# A nanobody against Peptidase E

Target, Peptidase E from Flavobacterium: MKNKRLLLFLMVFSLAVSAFEMHKFYVSVTQINFAQDKKTIQITSRIFIDDLNNTLEKKHKKKFYIGSTKESDEELHLLKNYINENFSVKVNNKPKQVVYLDKEIEDDVIILYQVIRDIPKINSLEIKNTLLFDFLPEQQHIIHTQVLDKKQSALLTLENPAELLKY

Starting nanobody, numbered sequentially like the target: QVQLQESGGGLVQPGGSLRLSCAASGRTSSIKLMSWFRQAPGKEREFVAVANLRLRATFYADSVQGRFTVSRDDAKNTVYLQMNSLKPEDTAVYYCAISRNSRGYTDLDYWGQGTQVTVSA

Co-folded model of the target and the binder:
Amino acid sequence: MKNKRLLLFLMVFSLAVSAFEMHKFYVSVTQINFAQDKKTIQITSRIFIDDLNNTLEKKHKKKFYIGSTKESDEELHLLKNYINENFSVKVNNKPKQVVYLDKEIEDDVIILYQVIRDIPKINSLEIKNTLLFDFLPEQQHIIHTQVLDKKQSALLTLENPAELLKY
Amino acid sequence: QVQLQESGGGLVQPGGSLRLSCAASGRTSSIKLMSWFRQAPGKEREFVAVANLRLRATFYADSVQGRFTVSRDDAKNTVYLQMNSLKPEDTAVYYCAISRNSRGYTDLDYWGQGTQVTVSA
């Protein structure tokens, strides 16, 4: 009787511990900053490299090595196309070209640098971000903006992939 | 290799505020997450808040969302937990913890010794 109750208690405790083992961030963070003196919008996005590579692998049915020494020019081209298809900005209700500048690797995070040129003034931004949703439906995109003295933030999800911010 | 020292705990009335500090020393360049956990007597340790240094973002448990704020002073290798609108159920030992894994807070490498927070009339 006594030993059976102890064994049952230990089994329940072990199951409870294993049930809470995996907590992952399914989040990216994008900073959008208006450089008025340069008439440019500067965009910096932080995305987990393995989520990006896995999404591209699923889309193209081959392994991707973005952010490693095995990265090819074809992979970079496909990455740029993927970004163009899944990240867009309207400035003052007009679609604008988001230009890829460069990427940087910080351990397990890729940092994407993008720009929108020839913007003299911002009254509104509409940001749409559908990156990763095909593979990770729980993905969230945190958007932080700064236009002159005004700071605004948005949370983009599969259910609400775009938001209009007025300044 | 990393030492964590919490401070700022104490006795406070319901509705009051406290600010906890967690100072990191040693080999701090590999730190990717700085987290707060708490443990009340007879309860399991529970997540409170985390600063993700790779994403440059903060996250909170539902029970503290809107009342607690995490901030960081990079120059001092210190993270803070500002606790407002404190309730008796916030009474616990608060622990700072860090991880070298930016994907989740369950893989925590180093823990502080804890600081007591007591919310009582």
């Amino acid at each position: 009787m006594k030993n059976k109750r102890l064994l049952l208690f230990l089994m329940v405790f072990s199951l409870a511990v294993s049930a809470f083992e995996m907590h992952k961030f399914y989040v990216s963070v994008t900073q959008i900053n208006f450089a008025q003196d340069k008439k440019t919008i500067q965009i910096t996005s932080r995305i987990f490299i393995d989520d990006l590579n896995n999404t591209l692998e699923k889309k193209h049915k081959k392994k991707f090595y973005i952010g490693s020494t095995k990265e090819s020019d074809e992979e970079l081209h496909l990455l740029k196309n993927y970004i163009n298809e899944n990240f867009s900005v309207k400035v003052n209700n007009k679609p604008k070209q988001v230009v890829y500048l460069d990427k940087e690797i910080e351990d397990d995070v890729i940092i994407l640098y993008q720009v929108i040129r020839d913007i003299p003034k911002i009254n509104s931004l509409e940001i749409k971000n559908t990156l990763l949703f095909d593979f990770l439906p729980e993905q969230q995109h945190i958007i932080h903006t700064q236009v002159l003295d005004k700071k605004q933030s948005a949370l983009l999800t599969l259910e609400n992939p775009a938001e209009l911010l007025k300044y | 290799q990393v030492q964590l020292q919490e401070s700022g705990g104490g006795l406070v009335q319901p509705g009051g505020s406290l600010r906890l500090s967690c100072a990191a020393s040693g080999r701090t360049s590999s730190i990717k997450l700085m987290s707060w956990f708490r443990q009340a007597p007879g309860k399991e340790r529970e997540f409170v808040a985390v600063a993700n240094l790779r994403l440059r973002a903060t996250f909170y448990a539902d029970s503290v969302q809107g009342r607690f704020t995490v901030s960081r002073d990079d120059a001092k290798n210190t993270v803070y937990l500002q606790m407002n609108s404190l309730k008796p159920e916030d009474t616990a030992v608060y622990y700072c913890a860090i991880s070298r894994n930016s994907r989740g807070y369950t893989d925590l490498d180093y823990w502080g010794q804890g600081t007591q927070v007591t919310v009582s009339a």

Every structure and outcome here is a computed prediction, not a measurement.

## The binder's loops around target F25 and F48

Problem: Would a mutant with L to D at position 33, F to M at 59 and S to D at 102 bind better or worse than the template, our best design so far?

Solution: Far worse, by prediction, with no reliable pose. Binder L33 and F59 lie against target F25 in the template, and S102 hydrogen-bonds to target D108. Carboxylates probably suit neither an aromatic nor an acidic neighbour, but no edit can be singled out.

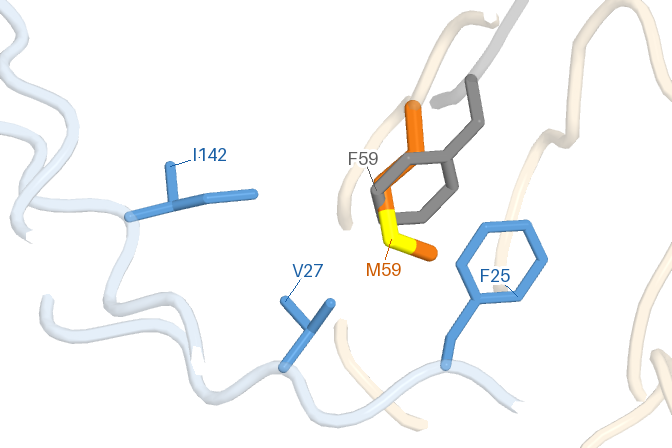
F to M at position 59 near target F25, V27 and I142, with the old side chain gray, the new one orange and the target blue. In every panel, a dashed line is a polar contact in that particular model; a bond that most other predictions lack is treated as absent in the text.

Problem: Suppose we make L to I at position 55, in CDR2. Is this a poorer binder?

Solution: No, a better one is predicted. Leucine packs against target V27 and F48; isoleucine, in a shifted pose, adds R46, I47 and V109. Branching nearer the backbone seems to fit these strands better. This mutant becomes the template.

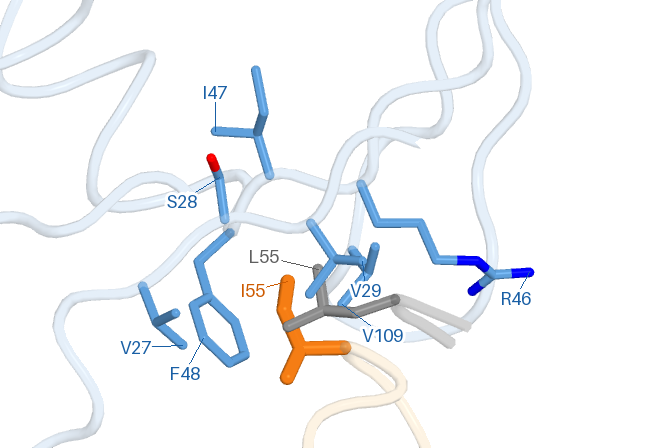
L to I at position 55 among target V27, R46, I47, F48 and V109.

## CDR3 and a site in CDR1

Problem: Does D to F at the binder's position 107 improve binding?

Solution: No, predicted binding stays about the same. Neither side chain at this CDR3 site holds a steady target contact, so the ring apparently adds nothing. Binder R54 stops packing against the target's own D107. We keep the template.

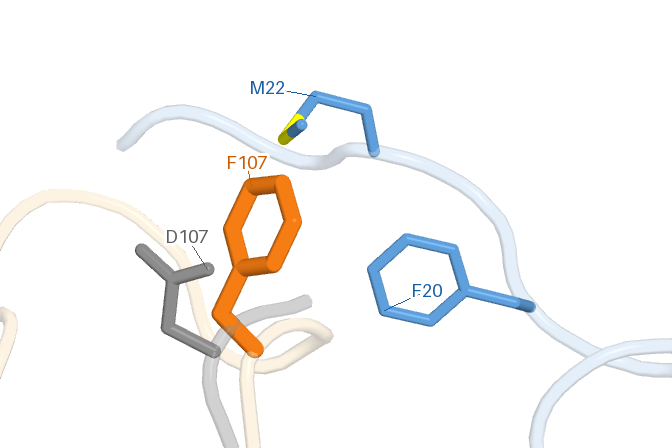
D to F at position 107 with target F20 and M22, the old binder overlaid on the new pose.

Problem: Where does a mutant with S to L at position 102, G to F at 104 and T to Y at 106 land relative to the template?

Solution: Far below it, with no dependable pose predicted. Leucine cannot make serine's hydrogen bond to target D108. Binder G104 only grazes target H23 and F25, and T106 grazes V17 and M22. Enlarging all three may crowd the loop.

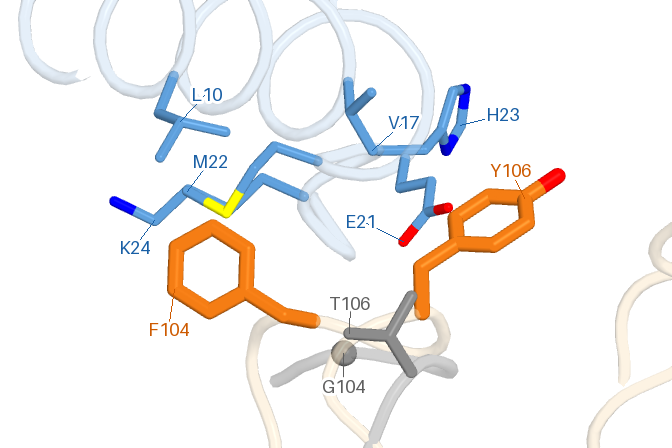
T to Y at position 106 and G to F at 104 with target V17, M22, H23 and K24.

Problem: How does S to G at position 35 stack up against the template?

Solution: Roughly level in predicted binding. Neither residue at this CDR1 site engages the target steadily, so the hydroxyl seems dispensable. The template stands.

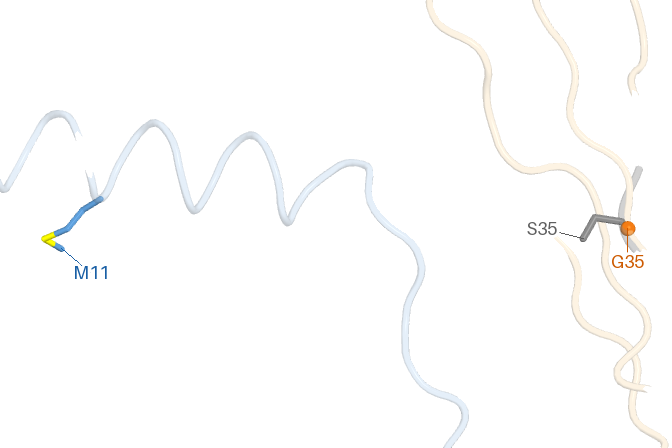
S to G at position 35, shown with target M11.

Problem: Does binding rise after S to D at position 102 and G to T at 104?

Solution: No, it is predicted to fall. The pose shifts, binder D102 packs against target F48, and T104 meets target K24. But a negative charge now sits beside target D108, where serine made a hydrogen bond. Repulsion plausibly outweighs the new packing, though the edits are not separated.

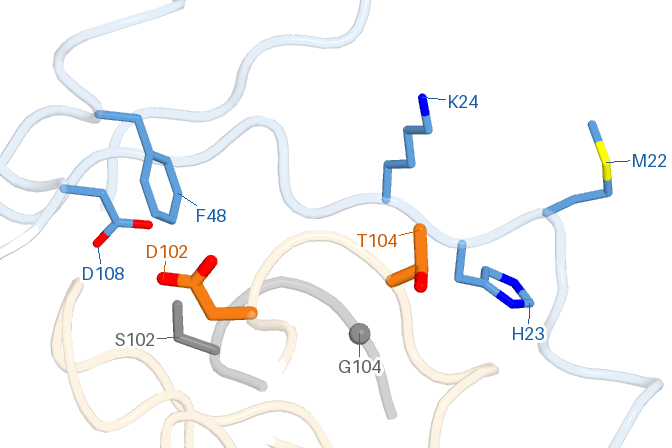
S to D at position 102 and G to T at 104 near target K24, F48 and D108.

## CDR2 beside target residues 106 to 109

Problem: Is a mutant with R to W at position 54 worth ordering over the template?

Solution: No, predicted binding drops sharply, and no credible pose emerges. Binder R54 packs against target D107, forms a salt bridge with it and makes a backbone hydrogen bond to target R46. A broad, rigid indole may not fit where that flexible chain lies.

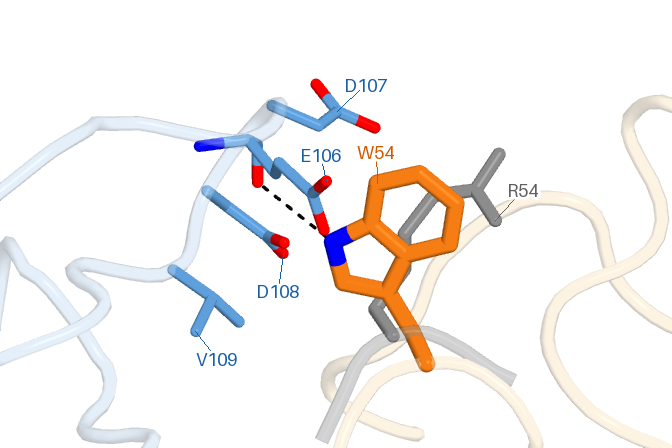
R to W at position 54 beside target E106, D107, D108 and V109.

Problem: Suppose we make R to I at position 54, G to D at 104 and T to Y at 106. Does binding suffer?

Solution: No, it is predicted to improve. Binder I54 gives up the salt bridge but keeps the backbone bond and packs against target D107 and V109, so tryptophan's trouble is more likely shape than lost charge. Binder Y106 settles against target H23, which D104 only brushes. Binder K32 gains packing on target D107 and Y105 gains hydrogen bonds to the backbone of target M22 and H23, while R103 loses its salt bridge to target D50. Credit cannot be divided, and all three edits enter the template.

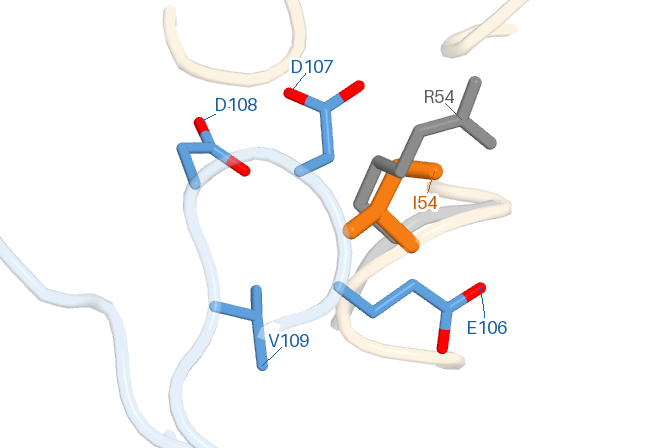
R to I at position 54 beside target E106, D107, D108 and V109.

Problem: Do I to L at position 54 and Y to T at 106 strengthen binding?

Solution: No, the prediction is about unchanged. Leucine keeps the backbone bond and trades target V109 for E106. Threonine still packs against target H23, though binder Y105 loses its bond to target M22. Either aliphatic residue seems acceptable at 54, but the template stays.

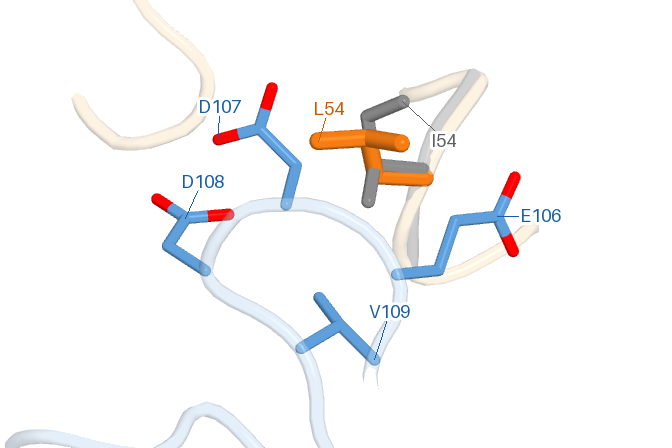
I to L at position 54 beside target E106, D107, D108 and V109.

## Where the loops meet the aromatic and acidic patches

Problem: Where does a mutant with S to H at position 102 and Y to D at 105 land?

Solution: Below the template in predicted binding. Histidine keeps the hydrogen bond to target D108 and packs against it and F48. Aspartate, however, retains none of tyrosine's contacts with target M22, H23 and F25. That loss probably dominates, despite added salt bridges from binder K32 and R103.

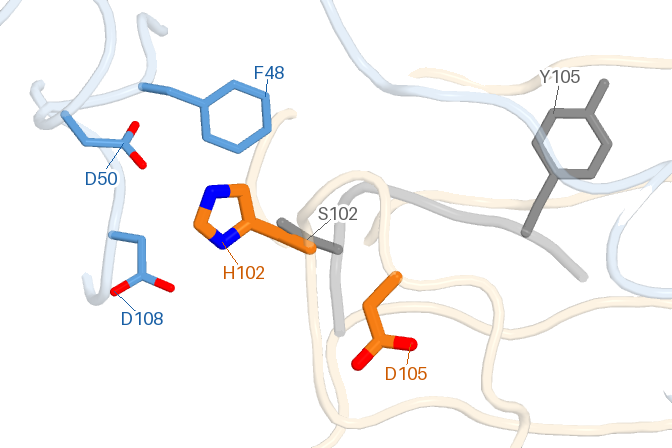
Y to D at position 105 and S to H at 102 with target F48, D50 and D108, the old binder overlaid on the new pose.

Problem: How do I to W at position 55, R to S at 56 and R to N at 103 together compare with the template?

Solution: Far behind it, with no trustworthy pose predicted. Tryptophan may overfill isoleucine's site, and serine lacks the reach of binder R56, which lies along target R46. Binder R103 hydrogen-bonds to the backbone of target F25, packs against F48 and pairs with D51; short, neutral asparagine cannot form that salt bridge. Any of the three could be responsible.

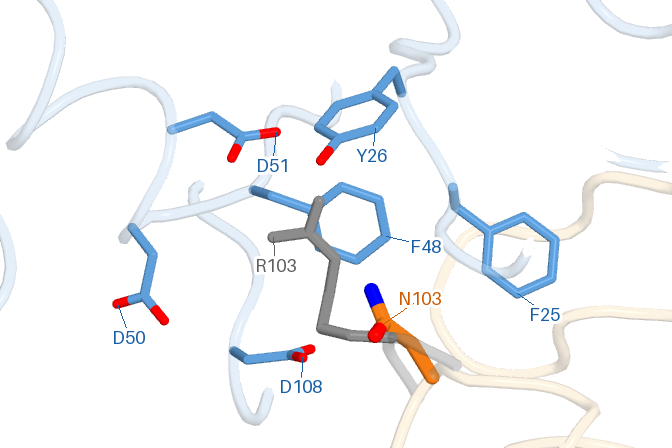
R to N at position 103 near target F25, F48, D50 and D51, the mutant overlaid on the template's pose.

Problem: Does binding rise after N to F at position 52, F to D at 59 and Y to T at 106?

Solution: No, it stays flat in the prediction. Binder positions 52 and 59 still touch target F25, but 59 loses target V27 and 106 loses H23. In the shifted pose, binder A57 reaches target F25 as L33 and V50 leave it and R103 loses a backbone bond to it. The new ring may offset these losses. We carry nothing forward.

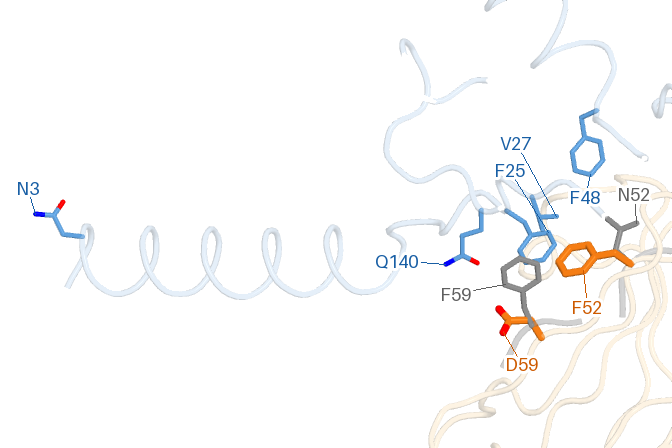
F to D at position 59 and N to F at 52 near target F25, V27 and F48.

Problem: Would you order a mutant with K to V at position 32 and S to I at 102 over the template?

Solution: No, it is predicted to bind far worse and finds no convincing pose. Binder K32 forms a salt bridge with target D107, and S102 bonds to target D108. Hydrocarbon side chains can do neither, which probably leaves this acidic loop poorly matched.

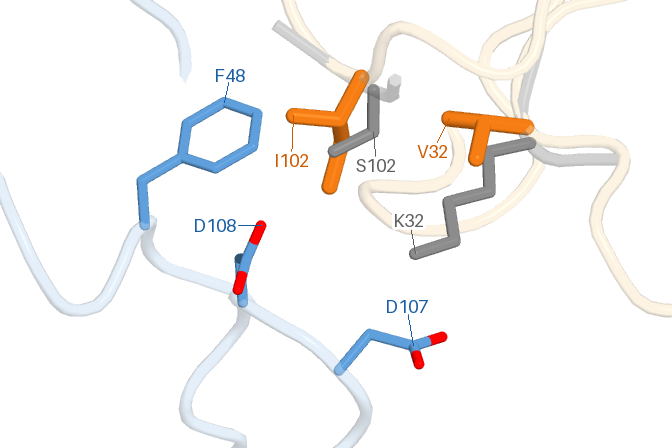
S to I at position 102 and K to V at 32 near target F48, D107 and D108.

Problem: Suppose we make I to E at position 55. Is this a poorer binder?

Solution: Yes, a much poorer one is predicted. Glutamate still touches target V27, F48 and V109 and even hydrogen-bonds to the backbone of S28 and V29, but it loses R46 and I47. The new bonds probably cannot repay the cost of burying a charge among nonpolar side chains.

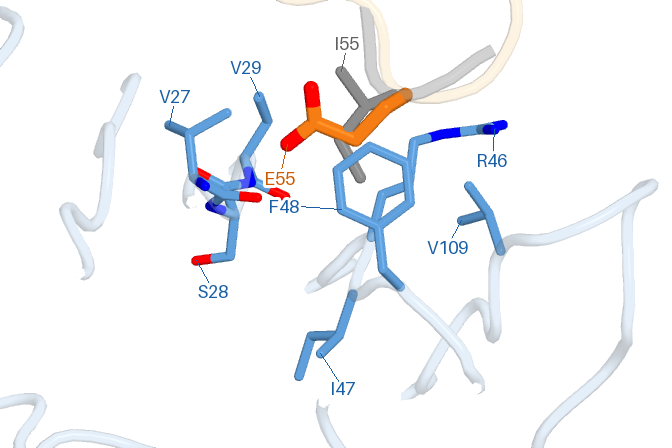
I to E at position 55 among target V27, S28, V29, F48 and V109.

## CDR3 along target residues 22 to 25

Problem: Do K to I at position 32 and Y to G at 105 help binding?

Solution: No, predicted binding is far worse. Isoleucine loses the salt bridge and hardly reaches target D107. Glycine keeps the backbone bond to target H23 but none of tyrosine's packing, and binder N52 leaves target F25. Both edits may contribute, and a restored salt bridge from binder R103 to target D50 does not rescue the mutant.

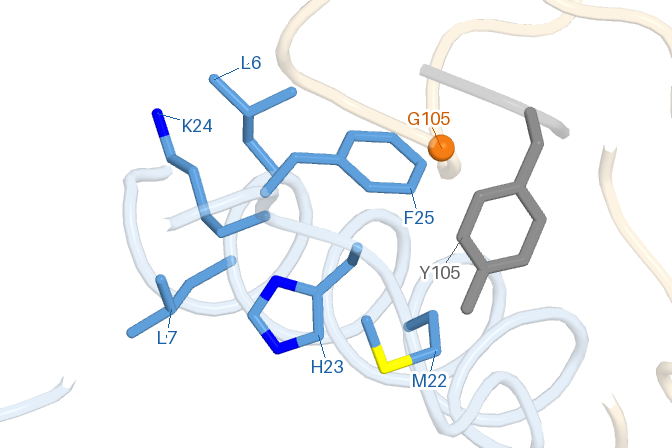
Y to G at position 105 near target M22, H23, K24 and F25.

Problem: Where does a mutant with Y to M at position 105 and L to I at 108 land?

Solution: Above the template in predicted binding. Methionine keeps only the packing against target F25, which aspartate and glycine both lack, and binder 108 has no steady contact before or after. The pose shifts, taking binder N52 off target F25 and giving R56 a salt bridge to target E106. That pairing may help, but the contacts do not fully explain the gain. Both edits are kept.

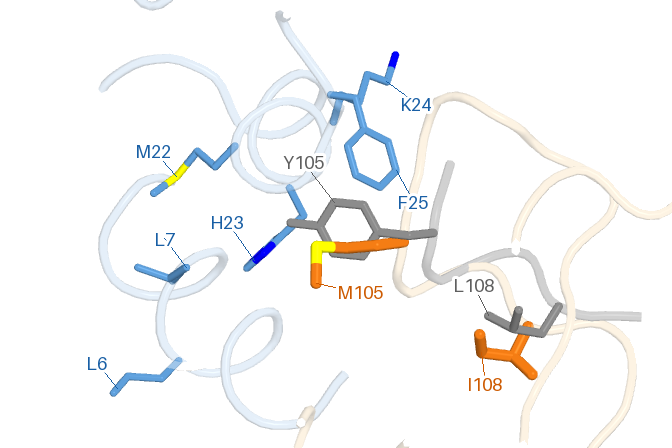
Y to M at position 105 and L to I at 108 with target M22, H23, K24 and F25.

## The whole interface

This last mutant is the best overall, predicted to bind far better than the start and with a confidently modelled interface. It carries I54, I55, D104, M105, Y106 and I108.

Final sequence: QVQLQESGGGLVQPGGSLRLSCAASGRTSSIKLMSWFRQAPGKEREFVAVANLIIRATFYADSVQGRFTVSRDDAKNTVYLQMNSLKPEDTAVYYCAISRNSRDMYDIDYWGQGTQVTVSA

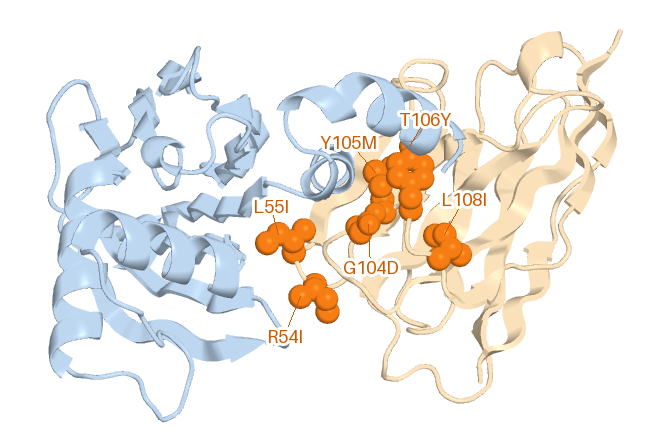
The final complex, target pale blue and binder pale orange, with side chains that differ from the start as orange spheres.

The predictions favor nonpolar packing flanked by polar partners for the target's acids. Binder 55 does best as isoleucine against target V27, F48 and V109, and 54 takes isoleucine or leucine. Target F25 is covered by binder L33, V50, F59 and a sizeable nonpolar residue at 105, though that cover tolerates some rearrangement.

Among the polar contacts, the predictions favor keeping binder K32 for target D107, R56 for E106, R103 for D50 and D51, and a hydrogen-bonding serine at 102 for D108. They disfavor glutamate at 55 and tryptophan at 54. On the weaker evidence of combined edits, they also disfavor acidic or aliphatic residues at 102, losing the lysine at 32, and aspartate or glycine at 105.